The surface that the binder covered on its target, a protein-tyrosine-phosphatase from Burkholderiaceae, was made mostly of loops, with a short piece of strand and a few helical residues alongside. The binder was a 64-residue minibinder with three helices. None of the designs was made or assayed, so all structures and binding effects described here are predictions.

Target sequence, which may be one domain of the protein: MIRNILVVCTGNLYRSPIAEALLQASLPDCEVRSAGLHAALGTLAPAVLKDMFAAQGLSRPHWAPWQIGAADVARADLLLVMEAAQKRELEKRFPAASGKTFLYGASAGGDIEDPHGGSVEMLRNCFEQIRSCVPGWVKRVDALNGARQHD

Starting binder sequence: MPLSPAMRELLKAILEYQAIAEASGRSPEALEKPYEKLRAKKKALKLSKAEIKRVQREVARRQQ

Modelled complex:
């Protein structure tokens, strides 16, 4: 039974907050959270990202990057990382992550590239890449939970 | 290498913020003012990117 999903990237500023918001909107019976391996605490995401969420019908007035800890890993039924290197780092630091950590972009050819320090267009492409993976994860989670929400 | 006094102030502020977030279940409403307090502290301390990264690594170390 998958109820607690944790999405992880490095800074918890761009990739994992995007995936968190989009997955949560499509999995209302799950609790989706995000965290960073090296969270960018006190950093504000660019205003254009707020506009990208709004285009999807989502309001996210602010979020705070969260530094991942052992309790977060233990609580999660499913861990999703943006890069294969992050899977290795997460499982090394938290052995309890082994067996429940998967690459978020596996269906889209692998790693989701970090848009940090890049152009607005690079950030927009990252947003769309993450959005494109959502239906596949919804199907996998629904299948594992017996598809209770579908008729 | 030891953290400077300013870096220790940021570390304390981050840990305080995380305690509030944990206690509130990361509620956006509960985190609004604590987040702005953390942001203001970080800005006032005027730490370099390297200093901030060192503090963030110390937070990660304490969570292992």

The starting design could not be placed on the target with confidence. A script chose the substitutions, all of them in the binder, and each variant was built on the best design so far and compared with it.

L31I made the modelled interaction much stronger. The binder now had a credible docked position, in which I31, on helix 2, only grazed target A64. So slight a contact does not explain the gain. Isoleucine branches closer to the backbone than leucine and may have changed how helix 2 sat within the binder. The substitution was carried forward.

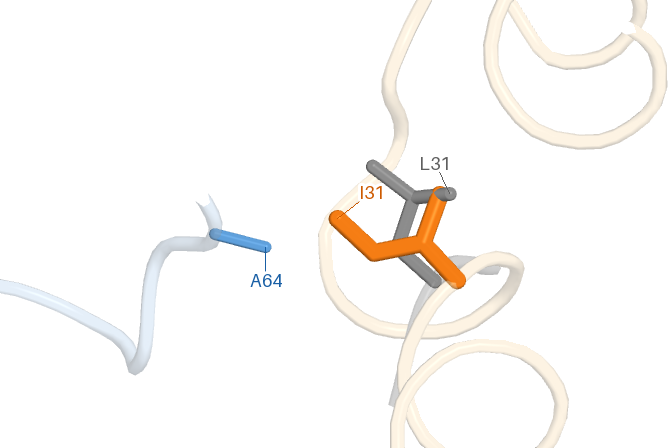
L31I near target A64, with the old side chain in gray, the new one in orange and the target's residues in blue. Throughout, dashed lines are the polar contacts of just the one model drawn; the text follows the consensus of the predictions, so the two can differ.

With Y35A/R57K, the modelled interaction became much weaker, and the binder no longer docked reliably. Binder Y35, on helix 2, had hydrogen-bonded to the backbone of target G42 and T43 while resting against G42, A64 and P65. Binder R57, on helix 3, had merely brushed target H38. Alanine removed both the ring and the hydroxyl of the tyrosine, making it the likelier cause, although the two changes were not separated. Neither was kept.

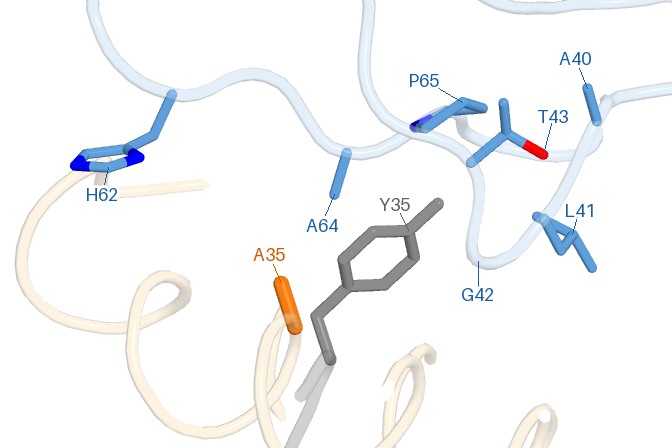
Y35A with the surrounding target residues, including G42, T43, A64 and P65.

R39Q/A60K also weakened the modelled interaction greatly and was discarded. No dependable placement remained. Binder R39, on helix 2, had lain against target G42 and L44, while binder A60, on helix 3, had been just within reach of target L37, H38, Q67 and R93. Glutamine may have been too short to replace the arginine, or lysine may have brought unwelcome positive charge near target R93.

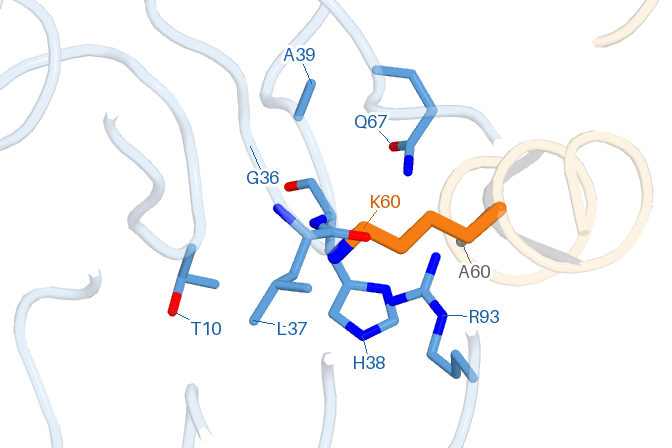
A60K, with the variant laid onto the earlier design's pose, near target L37, H38, Q67 and R93.

Y35I/A60L gave a much weaker modelled interaction, again leaving the binder's position uncertain. Isoleucine kept binder position 35 hydrophobic, but its side chain could not make the tyrosine's hydrogen bonds to target G42 and T43. Leucine added bulk where binder A60 had made only marginal contact. The loss of the tyrosine was a plausible explanation, though this pair could not establish it, and both substitutions were dropped.

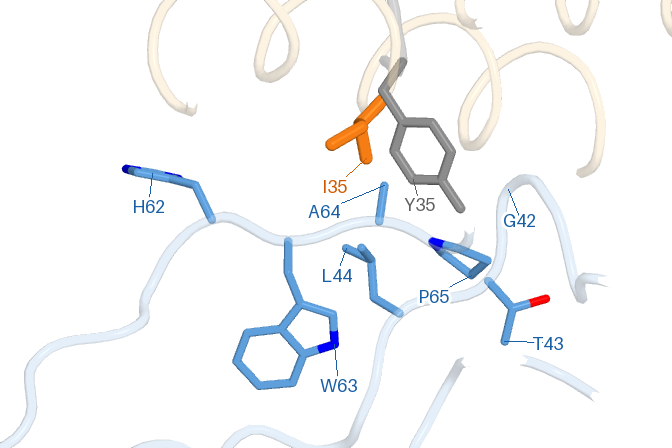
Y35I beside target G42, T43, L44, A64 and P65.

The modelled interaction got weaker with Q56H. Binder Q56, on helix 3, had skimmed the target loop from H38 to L41. The histidine settled against target L41, and binder R39 gained a hydrogen bond to the backbone of target G42. However, binder Y17 lost its contact with L41, and binder L38 lost both L41 and G42. The new contacts seemed to come at the expense of more useful hydrophobic ones, and glutamine stayed.

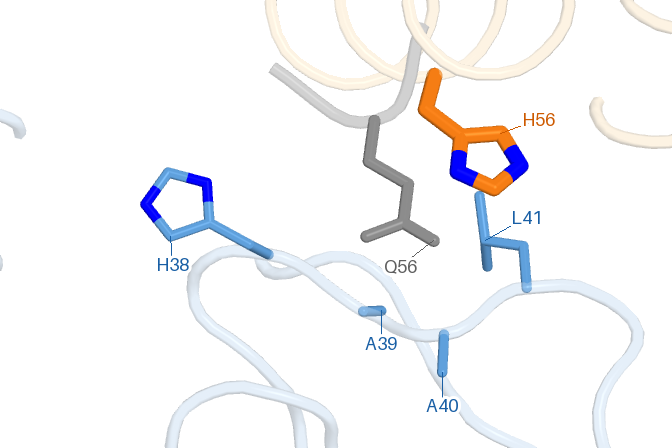
Q56H next to target H38, A39, A40 and L41.

R57I left the modelled interaction about the same. Like the arginine before it, the isoleucine on helix 3 had only a glancing contact with target H38. Since a long, charged side chain could give way to a shorter, nonpolar one with little effect, this position appeared to contribute little. The substitution was not adopted.

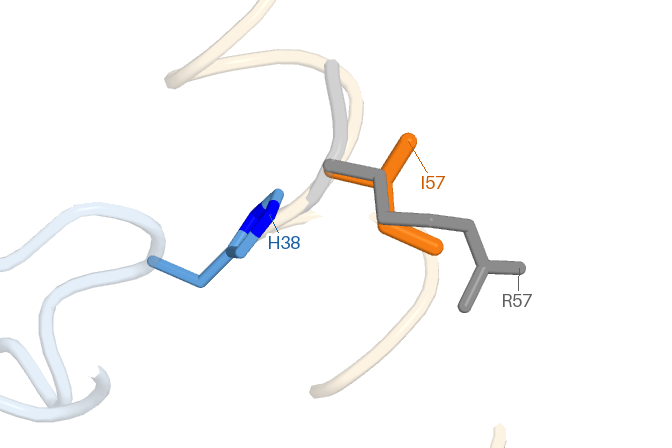
R57I beside target H38.

A60L/Q63R strengthened the modelled interaction. Near the end of helix 3, binder Q63 had rested against target Q67 and shared a backbone-to-backbone hydrogen bond with target A70. The arginine kept these, reached target G69, hydrogen-bonded to the backbone of Q67 and formed a salt bridge with target D72. Binder L60 pressed against target R93 and F94, a fuller contact than alanine had made. Elsewhere, binder Q56 and Q64 gained hydrogen bonds to the backbone of target A39 and R93, respectively.

Arginine's length and charge suited a site with an aspartate and exposed backbone, but the leucine may also have contributed. The pair went into the best design so far. Leucine's acceptance here also pointed to Y35I as the main problem in Y35I/A60L.

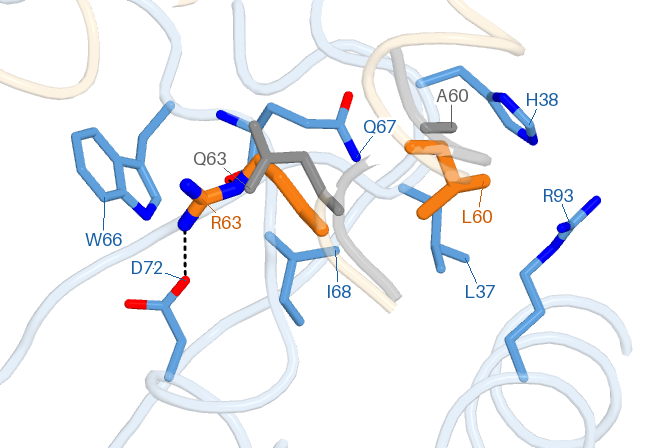
Q63R and A60L among target residues including H38, Q67, D72 and R93.

Under P28Y/Y35M, the modelled interaction got much weaker. On helix 2, binder P28 had just reached target H62, and its replacement leaned on target P61. Binder M35 touched target G42, T43, L44 and A64, but the tyrosine's hydrogen bonds and its contact with P65 were gone. Binder K42 also stopped resting on target G42. A flexible nonpolar chain was apparently a poor stand-in for the tyrosine, though removing the proline could have done harm too. The variant was set aside.

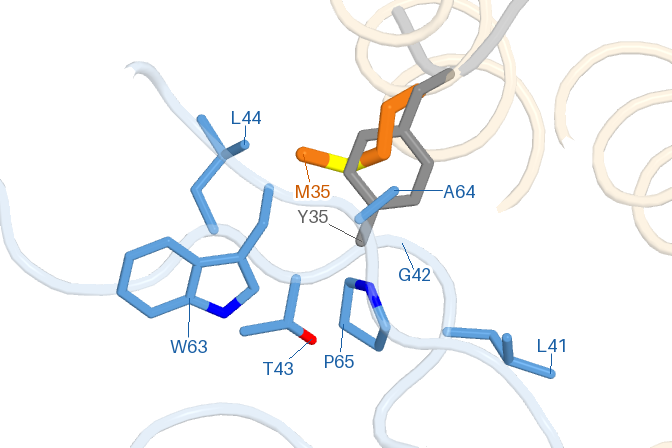
Y35M with target G42, T43, L44, A64 and P65 around it.

I14M/L60A produced a stronger modelled interaction. Binder M14, on helix 1, lay against target L41, as the isoleucine had. Restoring alanine at binder position 60 gave up the close fit with target R93 and F94 and brought back the faint contacts with L37, H38, Q67 and R93. The hydrogen bonds from binder Q56 to target A39 and from binder Q64 to target R93 disappeared as well.

These contact changes do not account for the improvement. The more flexible methionine may have fitted L41 better, but it was not tried alone. Both substitutions were retained, so the best design so far differed from the start by I14M/L31I/Q63R.

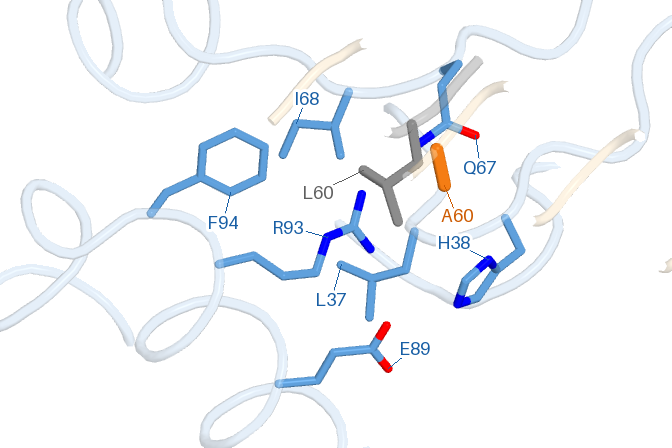
L60A near target L37, H38, Q67, R93 and F94.

A much weaker modelled interaction followed Y35Q/K42I. Binder Q35 kept only the contact with target A64 and, although polar, did not reproduce the tyrosine's hydrogen bonds. Binder K42, also on helix 2, had hydrogen-bonded to target T43 and to the backbone of target L41 while lying against G42. Isoleucine preserved just the G42 contact. Both changes stripped polar links from the same target loop, which probably explained the loss, and neither was kept.

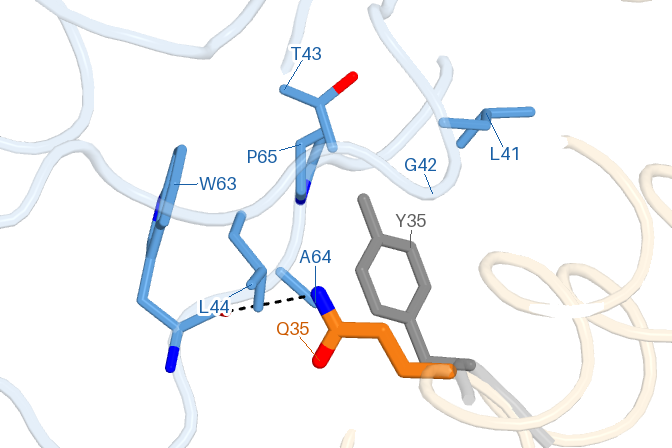
Y35Q beside target G42, T43, A64 and P65.

A6K made no appreciable difference to the modelled interaction. Neither alanine nor lysine at this position early in helix 1 had a lasting contact with the target, so the added charge had no evident partner there. Alanine remained.

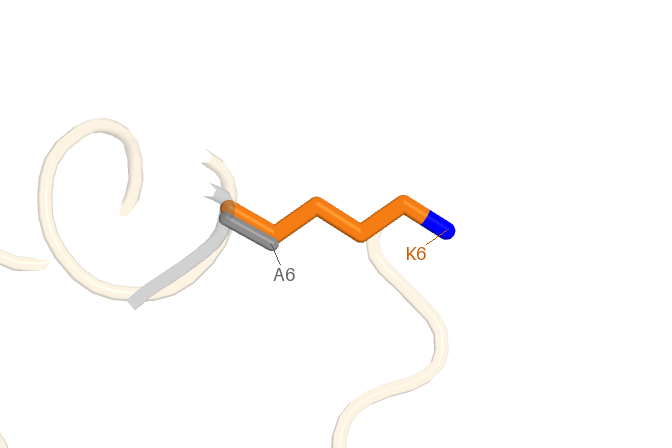
A6K, with no target residue close enough to be drawn.

E22Y/A60Q weakened the modelled interaction sharply, and the binder shifted on the target. On helix 1, binder Y22 kept the glutamate's contact with target W66 and added a hydrogen bond to the backbone of target Q67. Binder Q60 now grazed target H38, A39 and L41, having left L37, Q67 and R93. Binder Y17 moved over to target A64 and the backbone of W63, and binder R26 hydrogen-bonded to target N12.

In exchange, binder M14 and Y17 both lost target L41, and binder Q18 lost target W66. Either larger side chain might have caused the shift, and the new hydrogen bonds apparently could not make up for the lost packing. The pair was rejected.

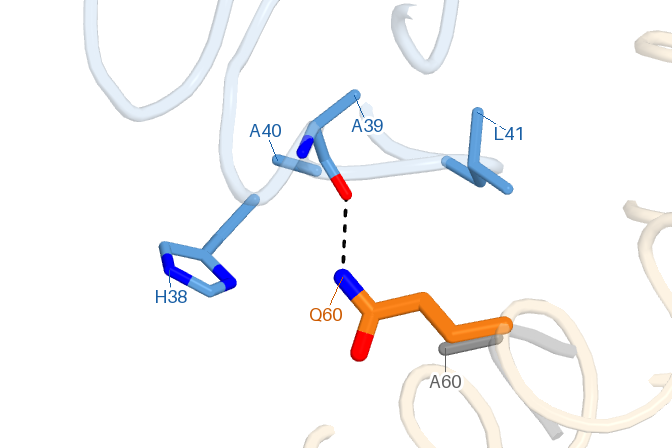
A60Q, with the old binder laid onto the new pose, near target H38, A39, A40 and L41.

Y35F on its own made the modelled interaction weaker. The ring still lay against target G42 and A64 and now met T43 and L44, but it lost P65 and the hydrogen bonds to the backbone of G42 and T43. Binder Q56 and R57 drew closer to target A39 and H38, respectively, while binder Q18 lost target L41 and binder R39 lost target G42. The two side chains differ only by a hydroxyl, so this variant isolated its value, which probably lay in fixing the ring to the loop backbone. Tyrosine was retained.

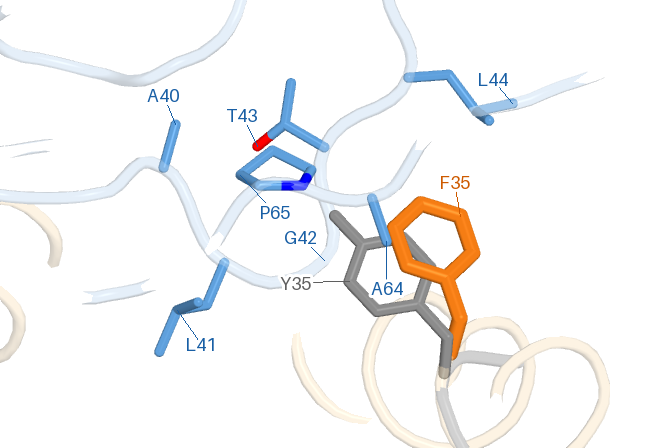
Y35F among target G42, T43, L44, A64 and P65.

With L38K/Q64N, the modelled interaction was much weaker, and the binder lost any well-defined placement. Binder L38, on helix 2, had covered target L41 and G42, and binder Q64, at the C-terminus, had rested against target R93. Putting a charged lysine against a nonpolar patch seemed more damaging than shortening the terminal side chain, but the two were not tried separately. Both were discarded.

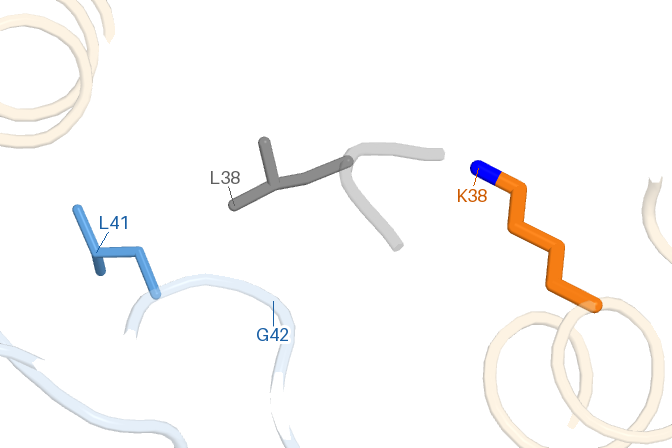
L38K, with the variant laid onto the earlier design's pose, beside target L41 and G42.

The modelled interaction was essentially unchanged by Q56Y. Where binder Q56 had only skimmed the loop, tyrosine lay against target A39, A40 and L41 and hydrogen-bonded to target T43. The contacts do not explain why this brought no gain. Together with Q56H, it suggested that a ring could fit here but that closer contact was not enough to help. The substitution was not taken up.

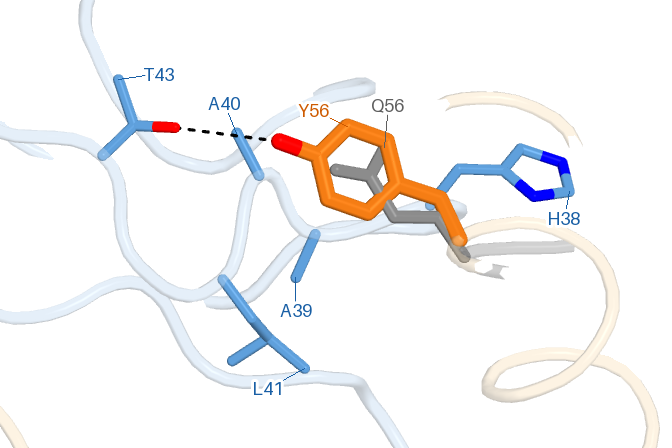
Q56Y alongside target H38, A39, A40, L41 and T43.

Y17V/Y35F resulted in a weaker modelled interaction. Binder Y17, on helix 1, had rested on target L41, whereas the shorter valine made no consistent contact. Binder F35 touched target G42, L44, A64 and P65 but again lacked the hydrogen bonds. Binder R26 gained contact with target R33, and binder V59 with target L41. Because Y35F alone had already been unfavorable, the cost of Y17V remained unclear. Neither change was carried forward.

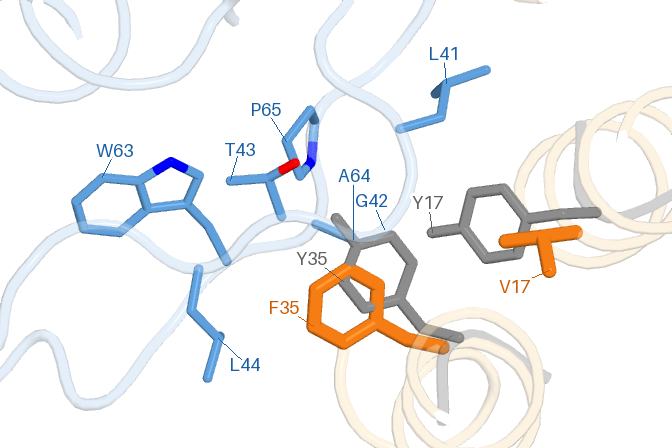
Y35F and Y17V near target L41, G42, T43, A64 and P65.

The best design overall was the one carrying I14M/L31I/Q63R. Its modelled interaction was much stronger than that of the starting design, and its interface was predicted with confidence.

Final binder sequence: MPLSPAMRELLKAMLEYQAIAEASGRSPEAIEKPYEKLRAKKKALKLSKAEIKRVQREVARRRQ

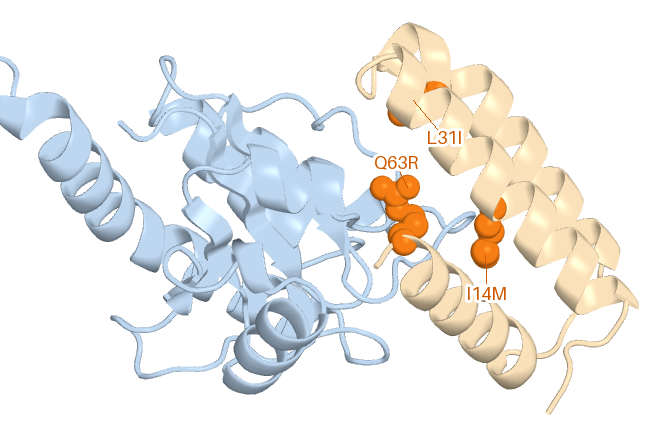
The whole final complex, with the target in pale blue, the binder in pale orange and the side chains that differ from the start as orange spheres.

For this target, the predictions favored a binder that gripped the loop from L41 to L44 with both nonpolar contact and hydrogen bonds. Tyrosine at binder position 35 was the clearest preference, with its ring against target G42, A64 and P65 and its hydroxyl bonded to the loop backbone. Every variant that replaced it fared worse, with phenylalanine the least costly. Binder M14, Y17 and L38 supplied hydrophobic cover for target L41, the long side chain of binder R39 lay over target G42 and L44, and binder K42 added hydrogen bonds to the loop. The evidence for these supporting positions came mostly from paired substitutions.

Beside that loop, binder Q18, A21, E22 and R26 surrounded target W66, and Q18 also bonded to the backbone of target Q67. The favored design had arginine at binder position 63, reaching target D72, and isoleucine at position 31, which brought a large predicted gain despite little direct contact. Binder positions 6 and 57 accepted the changes tried alone, and neither added bulk at 60 nor a ring at 56 gave a dependable benefit. The predictions argued against losing the Y35 hydroxyl, placing charge against target L41, or gaining new contacts at the price of the packing around target L41 and W66.